# Editing a minibinder against acyl carrier protein

The target is acyl carrier protein from the Rhizobium/Agrobacterium group.

Target sequence: MVSFSVPTDTAVSEIRNRVTKIIGEQLGIADDKIVDTADFSEDLNADSLEVVQIVMEIEEEFGIEIPDAAADSLSTVGDAIRFIQLATT

Starting binder sequence: SSPVARRVRRYREESIREAKAAGIDIHDARFRLRVMKRARAMRKEVLGGNHREPLRRAVALFRELLDAQ

Predicted complex (target, then binder):
Amino acid sequence: MVSFSVPTDTAVSEIRNRVTKIIGEQLGIADDKIVDTADFSEDLNADSLEVVQIVMEIEEEFGIEIPDAAADSLSTVGDAIRFIQLATT
Amino acid sequence: SSPVARRVRRYREESIREAKAAGIDIHDARFRLRVMKRARAMRKEVLGGNHREPLRRAVALFRELLDAQ
């Protein structure tokens, strides 16, 4: 019997879905605004505490730690997805 | 309020006081993230590792404290 791991593109889609849910619930915004190119501050109107909130929820959801310097580098939703992908492989 | 909630509030108050004395900007995201993460760790020590709370409420309480400065 062959045991299959989840393909990488399916794993990225699962990460995106979970991140989109976190951001939408925390900011109270529609999923169609939460696209990879969206800047948390400029496009989604998150303030610094709301970004802290999102970072901490991501840590809990994915069981990872996001160092403060890395959190500063997460400008867009896509940045967050890429960080999570790298931190969970 | 619960004993752990009072402990967390005191920790946040002390952190703000110490940051101001050291010239650290309390509006800086790194400061705020550090304080929120430490508060989460304090709650986990008392309440258990996977005890979840609404982060929206936790953020609202910290915002209220910061606004009072």

All structures and binding effects described here are inferred by computation rather than observed in experiments.

## 1. V59F

Binding to the target after V59F is predicted to improve greatly over the starting design. Binder Val59, in helix 3, rests against target Leu49 and Gln53. Phenylalanine keeps those contacts and also reaches target Val52 and Met56. Its larger ring probably covers this hydrophobic patch more fully, outweighing some packing lost along binder helix 2. This variant becomes the template, the design on which further edits are made.

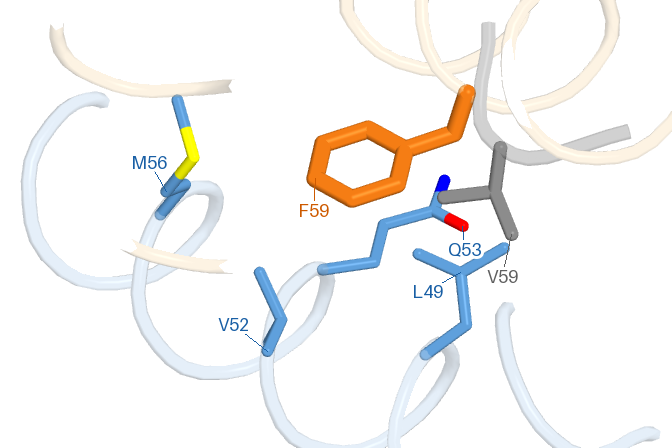
V59F, with the old side chain in gray, the new one in orange, and target Leu49, Val52, Gln53 and Met56 in blue. Only one of the repeated predictions is pictured each time, with dashes for its possible hydrogen bonds; a bond that most other predictions lack is treated as absent in the text.

## 2. R32L

Against the target, the R32L form is predicted to perform far worse than the template. Binder Arg32, in helix 2, hydrogen-bonds to target Ser48 and touches Leu49. With leucine, the binder cannot be placed reliably. A leucine side chain cannot form that hydrogen bond, and this template may have nothing to offset the loss. The edit is dropped.

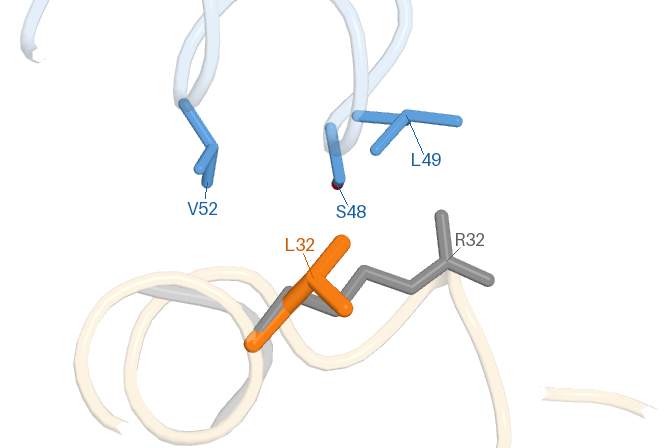
R32L beside target Ser48, Leu49 and Val52.

## 3. L33K/R56E

As far as predicted binding goes, L33K/R56E is strongly detrimental. Binder Leu33, in helix 2, lies against target Val52, Met56 and Asp68, while binder Arg56, in helix 3, only grazes target Glu25, Gln26, Gln53 and Glu57. No dependable complex emerges. Lysine may put charge on a hydrophobic surface, and glutamate may repel nearby acids, but their effects cannot be separated. The template stands.

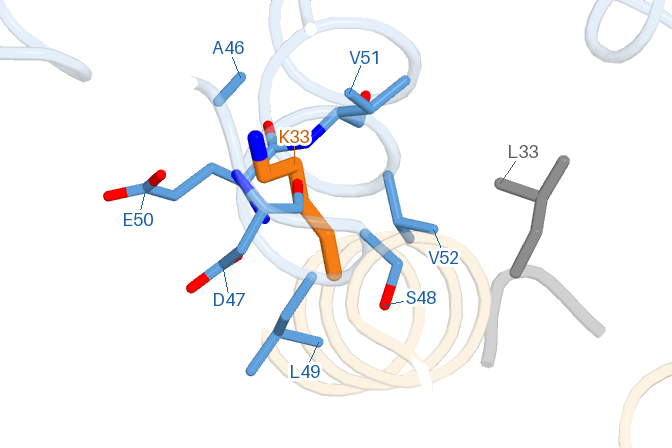
L33K laid onto the earlier design's pose, with target residues Ala46 through Val52.

## 4. R40W/R63H

Binding after R40W/R63H is expected to fall sharply. Binder Arg40, in helix 2, forms salt bridges with target Glu59 and Glu60 and leans on Met56. Binder Arg63, in helix 3, pairs with target Asp47 and touches Leu49. Tryptophan is neutral and histidine mostly so, and the lost charge pairing could explain why the variant has no clear binding position. Neither edit is kept.

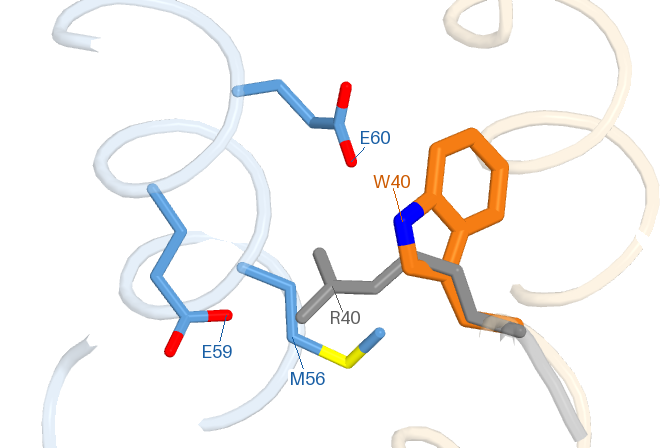
R40W laid onto the earlier design's pose, near target Met56, Glu59 and Glu60.

## 5. K37Y/F59N

The K37Y/F59N form is computed to bind far worse than the template. Binder Lys37, in helix 2, bridges target Glu59 and Asp68, hydrogen-bonds to the Ile66 backbone and touches Met56. Tyrosine removes its charge, while asparagine replaces the ring of binder Phe59 with a small polar group. Either could account for the uncertain placement of this variant, and both are discarded.

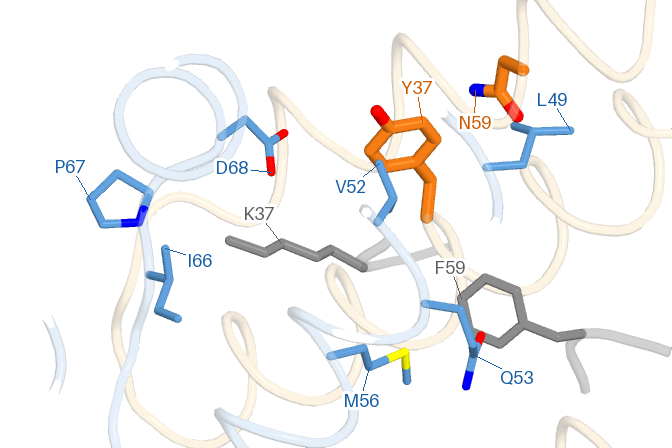
K37Y/F59N with target Leu49, Val52, Gln53, Met56, Ile66, Pro67 and Asp68.

## 6. R43L

For modelled binding, R43L is highly detrimental. Binder Arg43, in helix 2, has no lasting contact with the target, yet the leucine variant cannot be positioned with confidence. The contacts do not explain this result, and the template is unchanged.

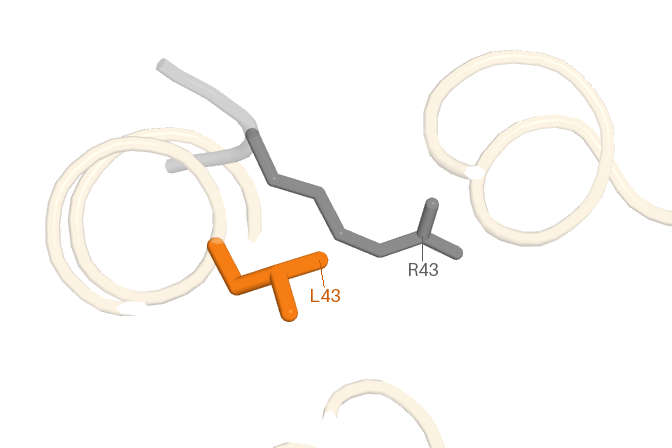
R43L, with no target residue close enough to be drawn.

## 7. H27R

Binding after H27R is predicted to improve. This binder loop residue hydrogen-bonds to target Ser48 through its backbone, both before and after the edit. Elsewhere, binder Arg52 gains a salt bridge with target Glu61. Added positive charge may suit this acidic target, although no new local contact accounts for the gain. Arg27 joins the template.

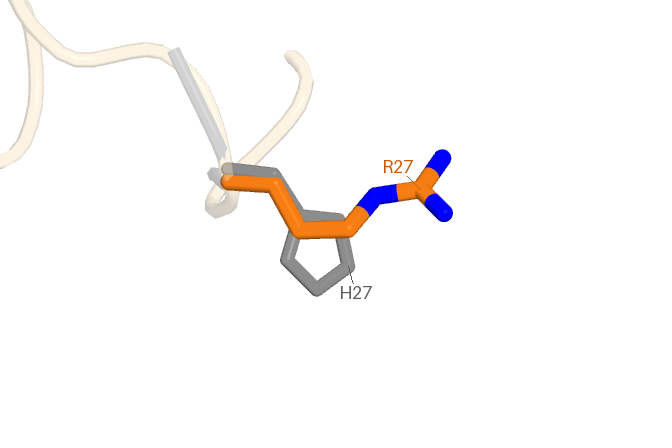
H27R, with no target residue near enough to appear.

## 8. R56N/F62I

Against the target, the R56N/F62I form is expected to perform much worse than the template. In binder helix 3, Arg56 brushes target Gln53 and Glu57, and binder Phe62 sits against target Leu49. The variant yields no trustworthy complex. Isoleucine may cover Leu49 less well than the ring, or the lost charge may matter. The pair is set aside.

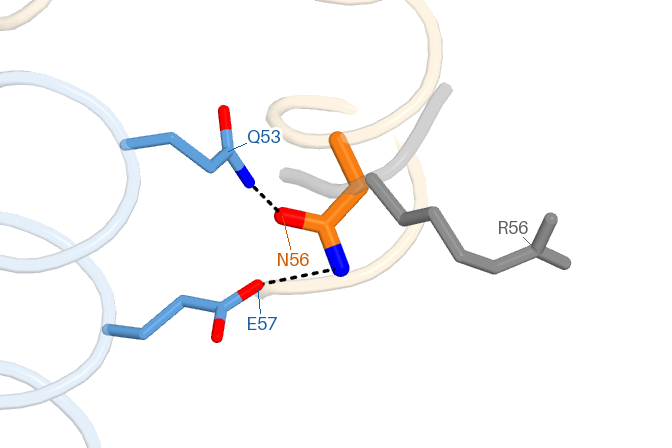
R56N beside target Gln53 and Glu57.

## 9. F59H

As far as predicted binding goes, F59H is strongly detrimental. Binder Phe59 spans target Leu49, Val52, Gln53 and Met56, whereas histidine leaves the binder's position unresolved. A ring alone is apparently not enough. Together with the valine and asparagine results, this suggests that the site wants both bulk and hydrophobicity. Phe59 stays.

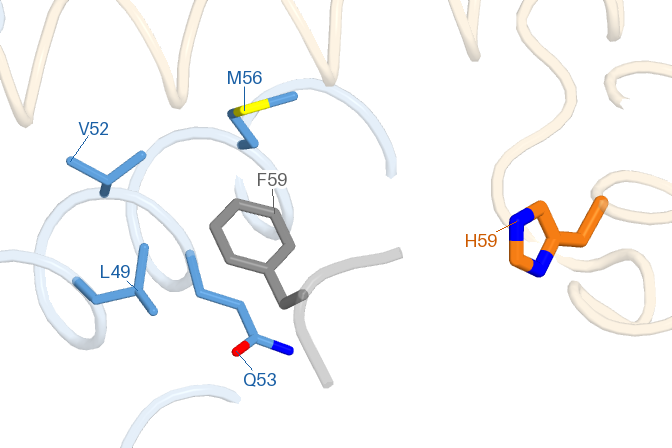
F59H laid onto the earlier design's pose, with target Leu49, Val52, Gln53 and Met56.

## 10. R30L/L66I

Binding after R30L/L66I is computed to be greatly reduced. Binder Arg30, in helix 2, lies along target Asp68 and Asp72 and forms a salt bridge with the latter. Binder Leu66, in helix 3, touches target Leu49. No reliable arrangement is found, perhaps because the salt bridge is gone or because β-branched isoleucine fits less well. Neither edit is carried forward.

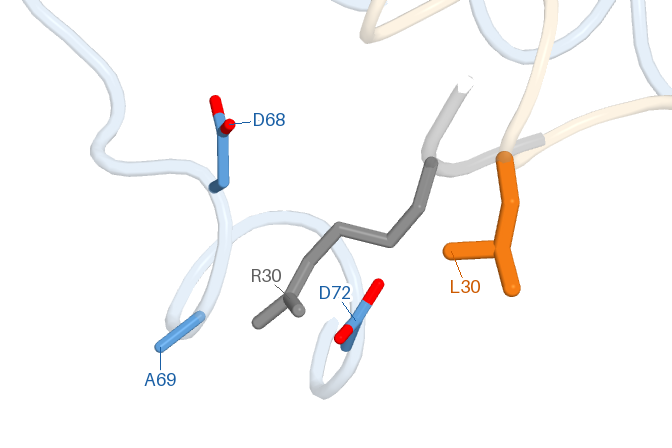
R30L laid onto the earlier design's pose, near target Asp68, Ala69 and Asp72.

## 11. A29F/R32L

The A29F/R32L form is predicted to bind better than the template. Binder Ala29, in helix 2, scarcely reaches target Ser48 and Val52, but phenylalanine settles against target Val51, Val52, Ala71 and Asp72. Binder Leu32 gives up arginine's hydrogen bond and rests on target Ser48 and Leu49. Nearby, binder Met36 gains contact with target Val52, and binder Leu33 loses target Met56.

R32L alone fares badly in variant 2, so its effect seems to depend on context. The new ring plausibly compensates, though Arg27 is now present too and A29F is not tested alone. Both edits enter the template.

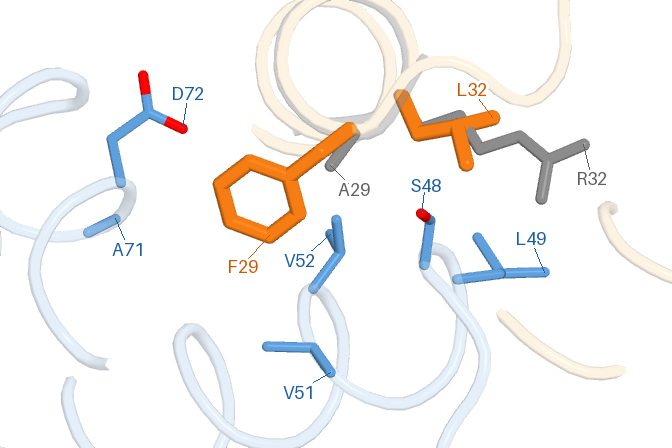
A29F/R32L with target Ser48, Leu49, Val51, Val52, Ala71 and Asp72.

## 12. R30L

For modelled binding, R30L on its own is highly detrimental. Binder Arg30 still contacts target Asp68 and pairs with Asp72 in the template, and leucine again leaves the complex ill-defined. With the edit isolated, the case for a positive charge beside these aspartates is stronger. Arg30 is retained.

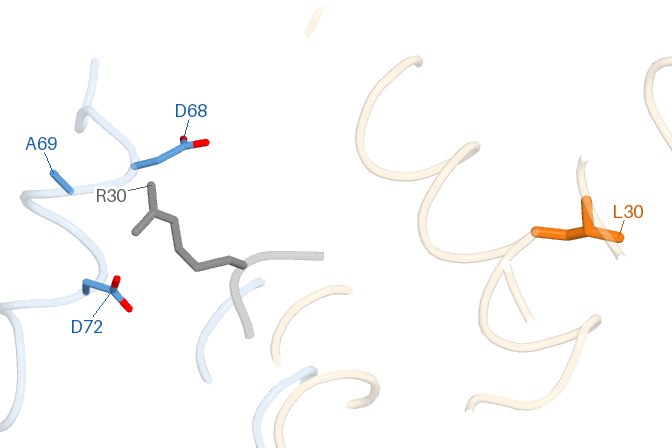
R30L superimposed on the earlier design's pose, with target Asp68, Ala69 and Asp72.

## 13. F29I/K37T

Binding after F29I/K37T is expected to drop steeply. Binder Ile29 holds none of the ring's contacts steadily. Binder Thr37 only skims target Gln53 and Met56, without lysine's links to target Glu59, Asp68 and the Ile66 backbone. The binder shifts, and its Leu55 loses contact with target Glu57. Both replacements may be too short to anchor helix 2, and neither is adopted.

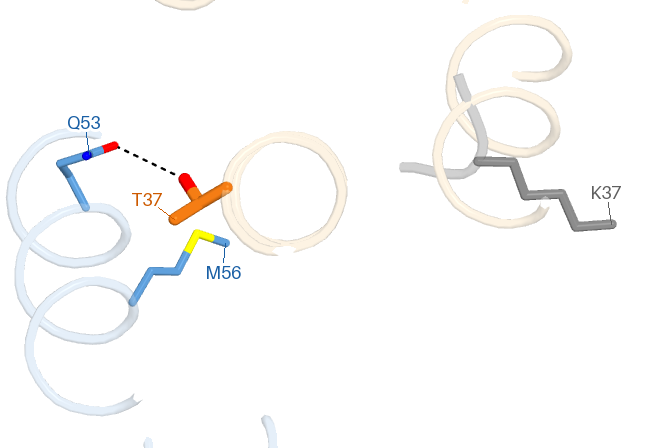
K37T, with the old binder laid onto the new pose, beside target Gln53 and Met56.

## 14. L33R/E53D

Against the target, the L33R/E53D form is predicted to perform far worse than the template. Binder Leu33 touches target Val52 and Asp68. Arginine there contacts target Val52 and Ala71, forms salt bridges with Glu59 and Asp68, and hydrogen-bonds to the Ile66 backbone, a bond that binder Lys37 loses. Binder Lys44 gains a salt bridge with target Glu60, while binder position 53, in helix 3, has no consistent contact in either form.

New polar contacts need not help. Arg33 may simply compete with Lys37 for partners, and aspartate may weaken helix 3. The template stands.

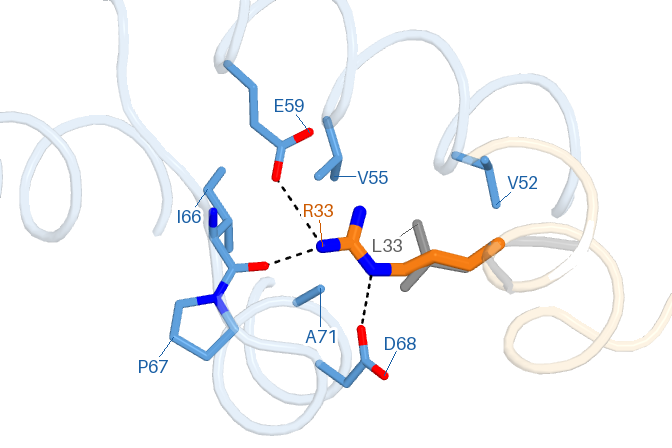
L33R among target Val52, Val55, Glu59, Ile66, Pro67, Asp68 and Ala71.

## 15. L33R/F62M

As far as computed binding goes, L33R/F62M is strongly detrimental. The edits replace binder Leu33, against target Val52 and Asp68, and binder Phe62, against target Leu49. This time no convincing complex forms. Every variant with a charge at binder position 33 does poorly, suggesting a preference for a nonpolar side chain, although each carries a second edit. Both edits are dropped.

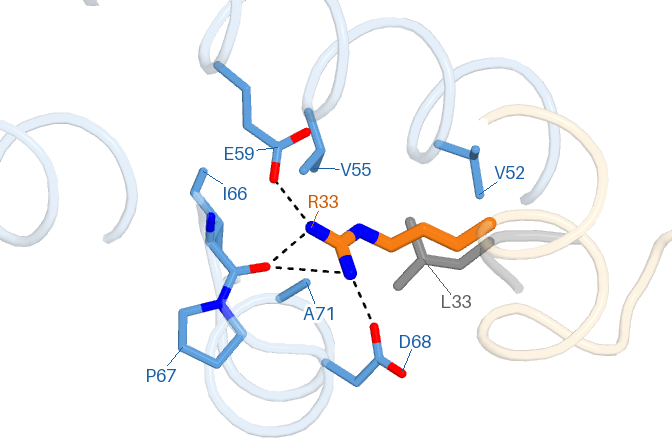
L33R with target residues including Val52, Glu59, Ile66 and Asp68.

## 16. R63Y

Binding after R63Y is predicted to be much reduced. Binder Tyr63 preserves the contact with target Leu49 but loses arginine's salt bridge with Asp47. A salt bridge between binder Arg56 and target Glu25 also disappears. Since the packing survives, charge is probably what matters most here. Arg63 stays.

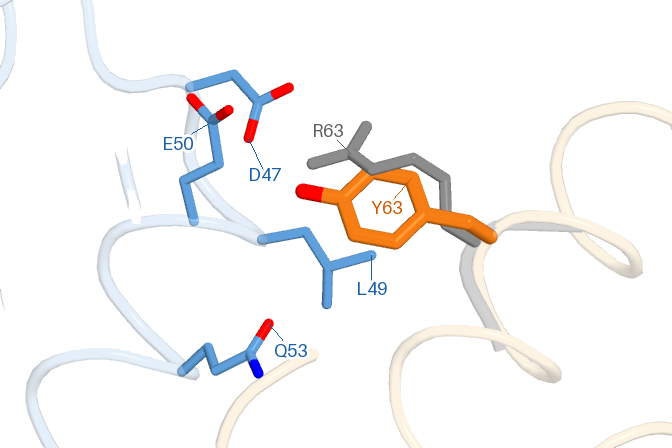
R63Y beside target Asp47, Leu49, Glu50 and Gln53.

## 17. R12L/R43I

The R12L/R43I form is expected to bind better than the template. Neither binder position 12, in helix 1, nor 43, in helix 2, engages the target steadily before or after. Elsewhere, binder Leu33 regains target Met56, and binder His51 meets target Glu60 and hydrogen-bonds to it. Binder Leu55 loses target Glu57, and binder Arg56 its salt bridge with target Glu25.

The effect appears indirect, and the contacts do not explain why this pair helps when R43L does so poorly in variant 6. Both edits are kept.

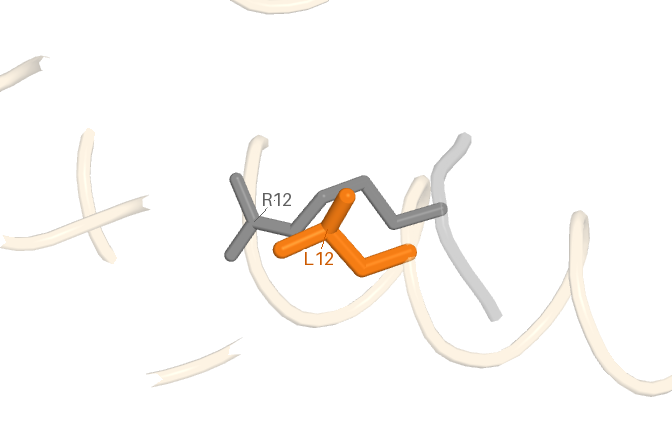
R12L, with no target residue close enough to be drawn.

## The final design

The best design is variant 17, which carries R12L/H27R/A29F/R32L/R43I/V59F. It is predicted to bind far better than the starting design, and its interface is modelled with confidence.

Final binder sequence: SSPVARRVRRYLEESIREAKAAGIDIRDFRFLLRVMKRARAMIKEVLGGNHREPLRRAFALFRELLDAQ

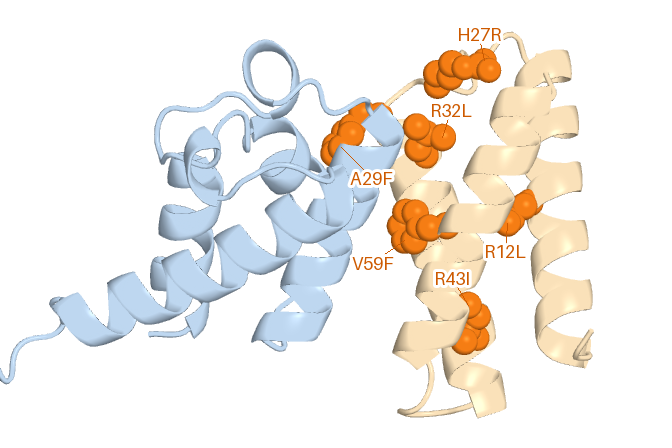
The whole final complex, with the target pale blue, the binder pale orange, and side chains that differ from the start as orange spheres.

## What this target wants from a binder

The predictions favor a hydrophobic center presented by binder helices 2 and 3. Phenylalanine is preferred at binder position 59, over target Leu49, Val52, Gln53 and Met56, and apparently at position 29, against target Val51, Val52, Ala71 and Asp72. Binder Leu32, Leu33, Met36, Leu55 and Phe62 complete the nonpolar face.

Around that center, they favor long, positive side chains facing the target's acids. The clearest cases, each isolated by a single edit, are binder Arg30 with target Asp72 and binder Arg63 with target Asp47 and, in the final design, Glu50. Paired edits also support binder Lys37 with target Glu59 and Asp68, and binder Arg40 with target Glu59 and Glu60. Binder Arg52 and Arg56 extend this rim toward target Glu57 and Glu61.

The predictions argue against neutralizing the rim, replacing the phenylalanines with smaller or more polar residues, and putting a charge at binder position 33. Binder positions 32 and 43 give different outcomes in different settings, so edits there are best judged together with the rest of the design.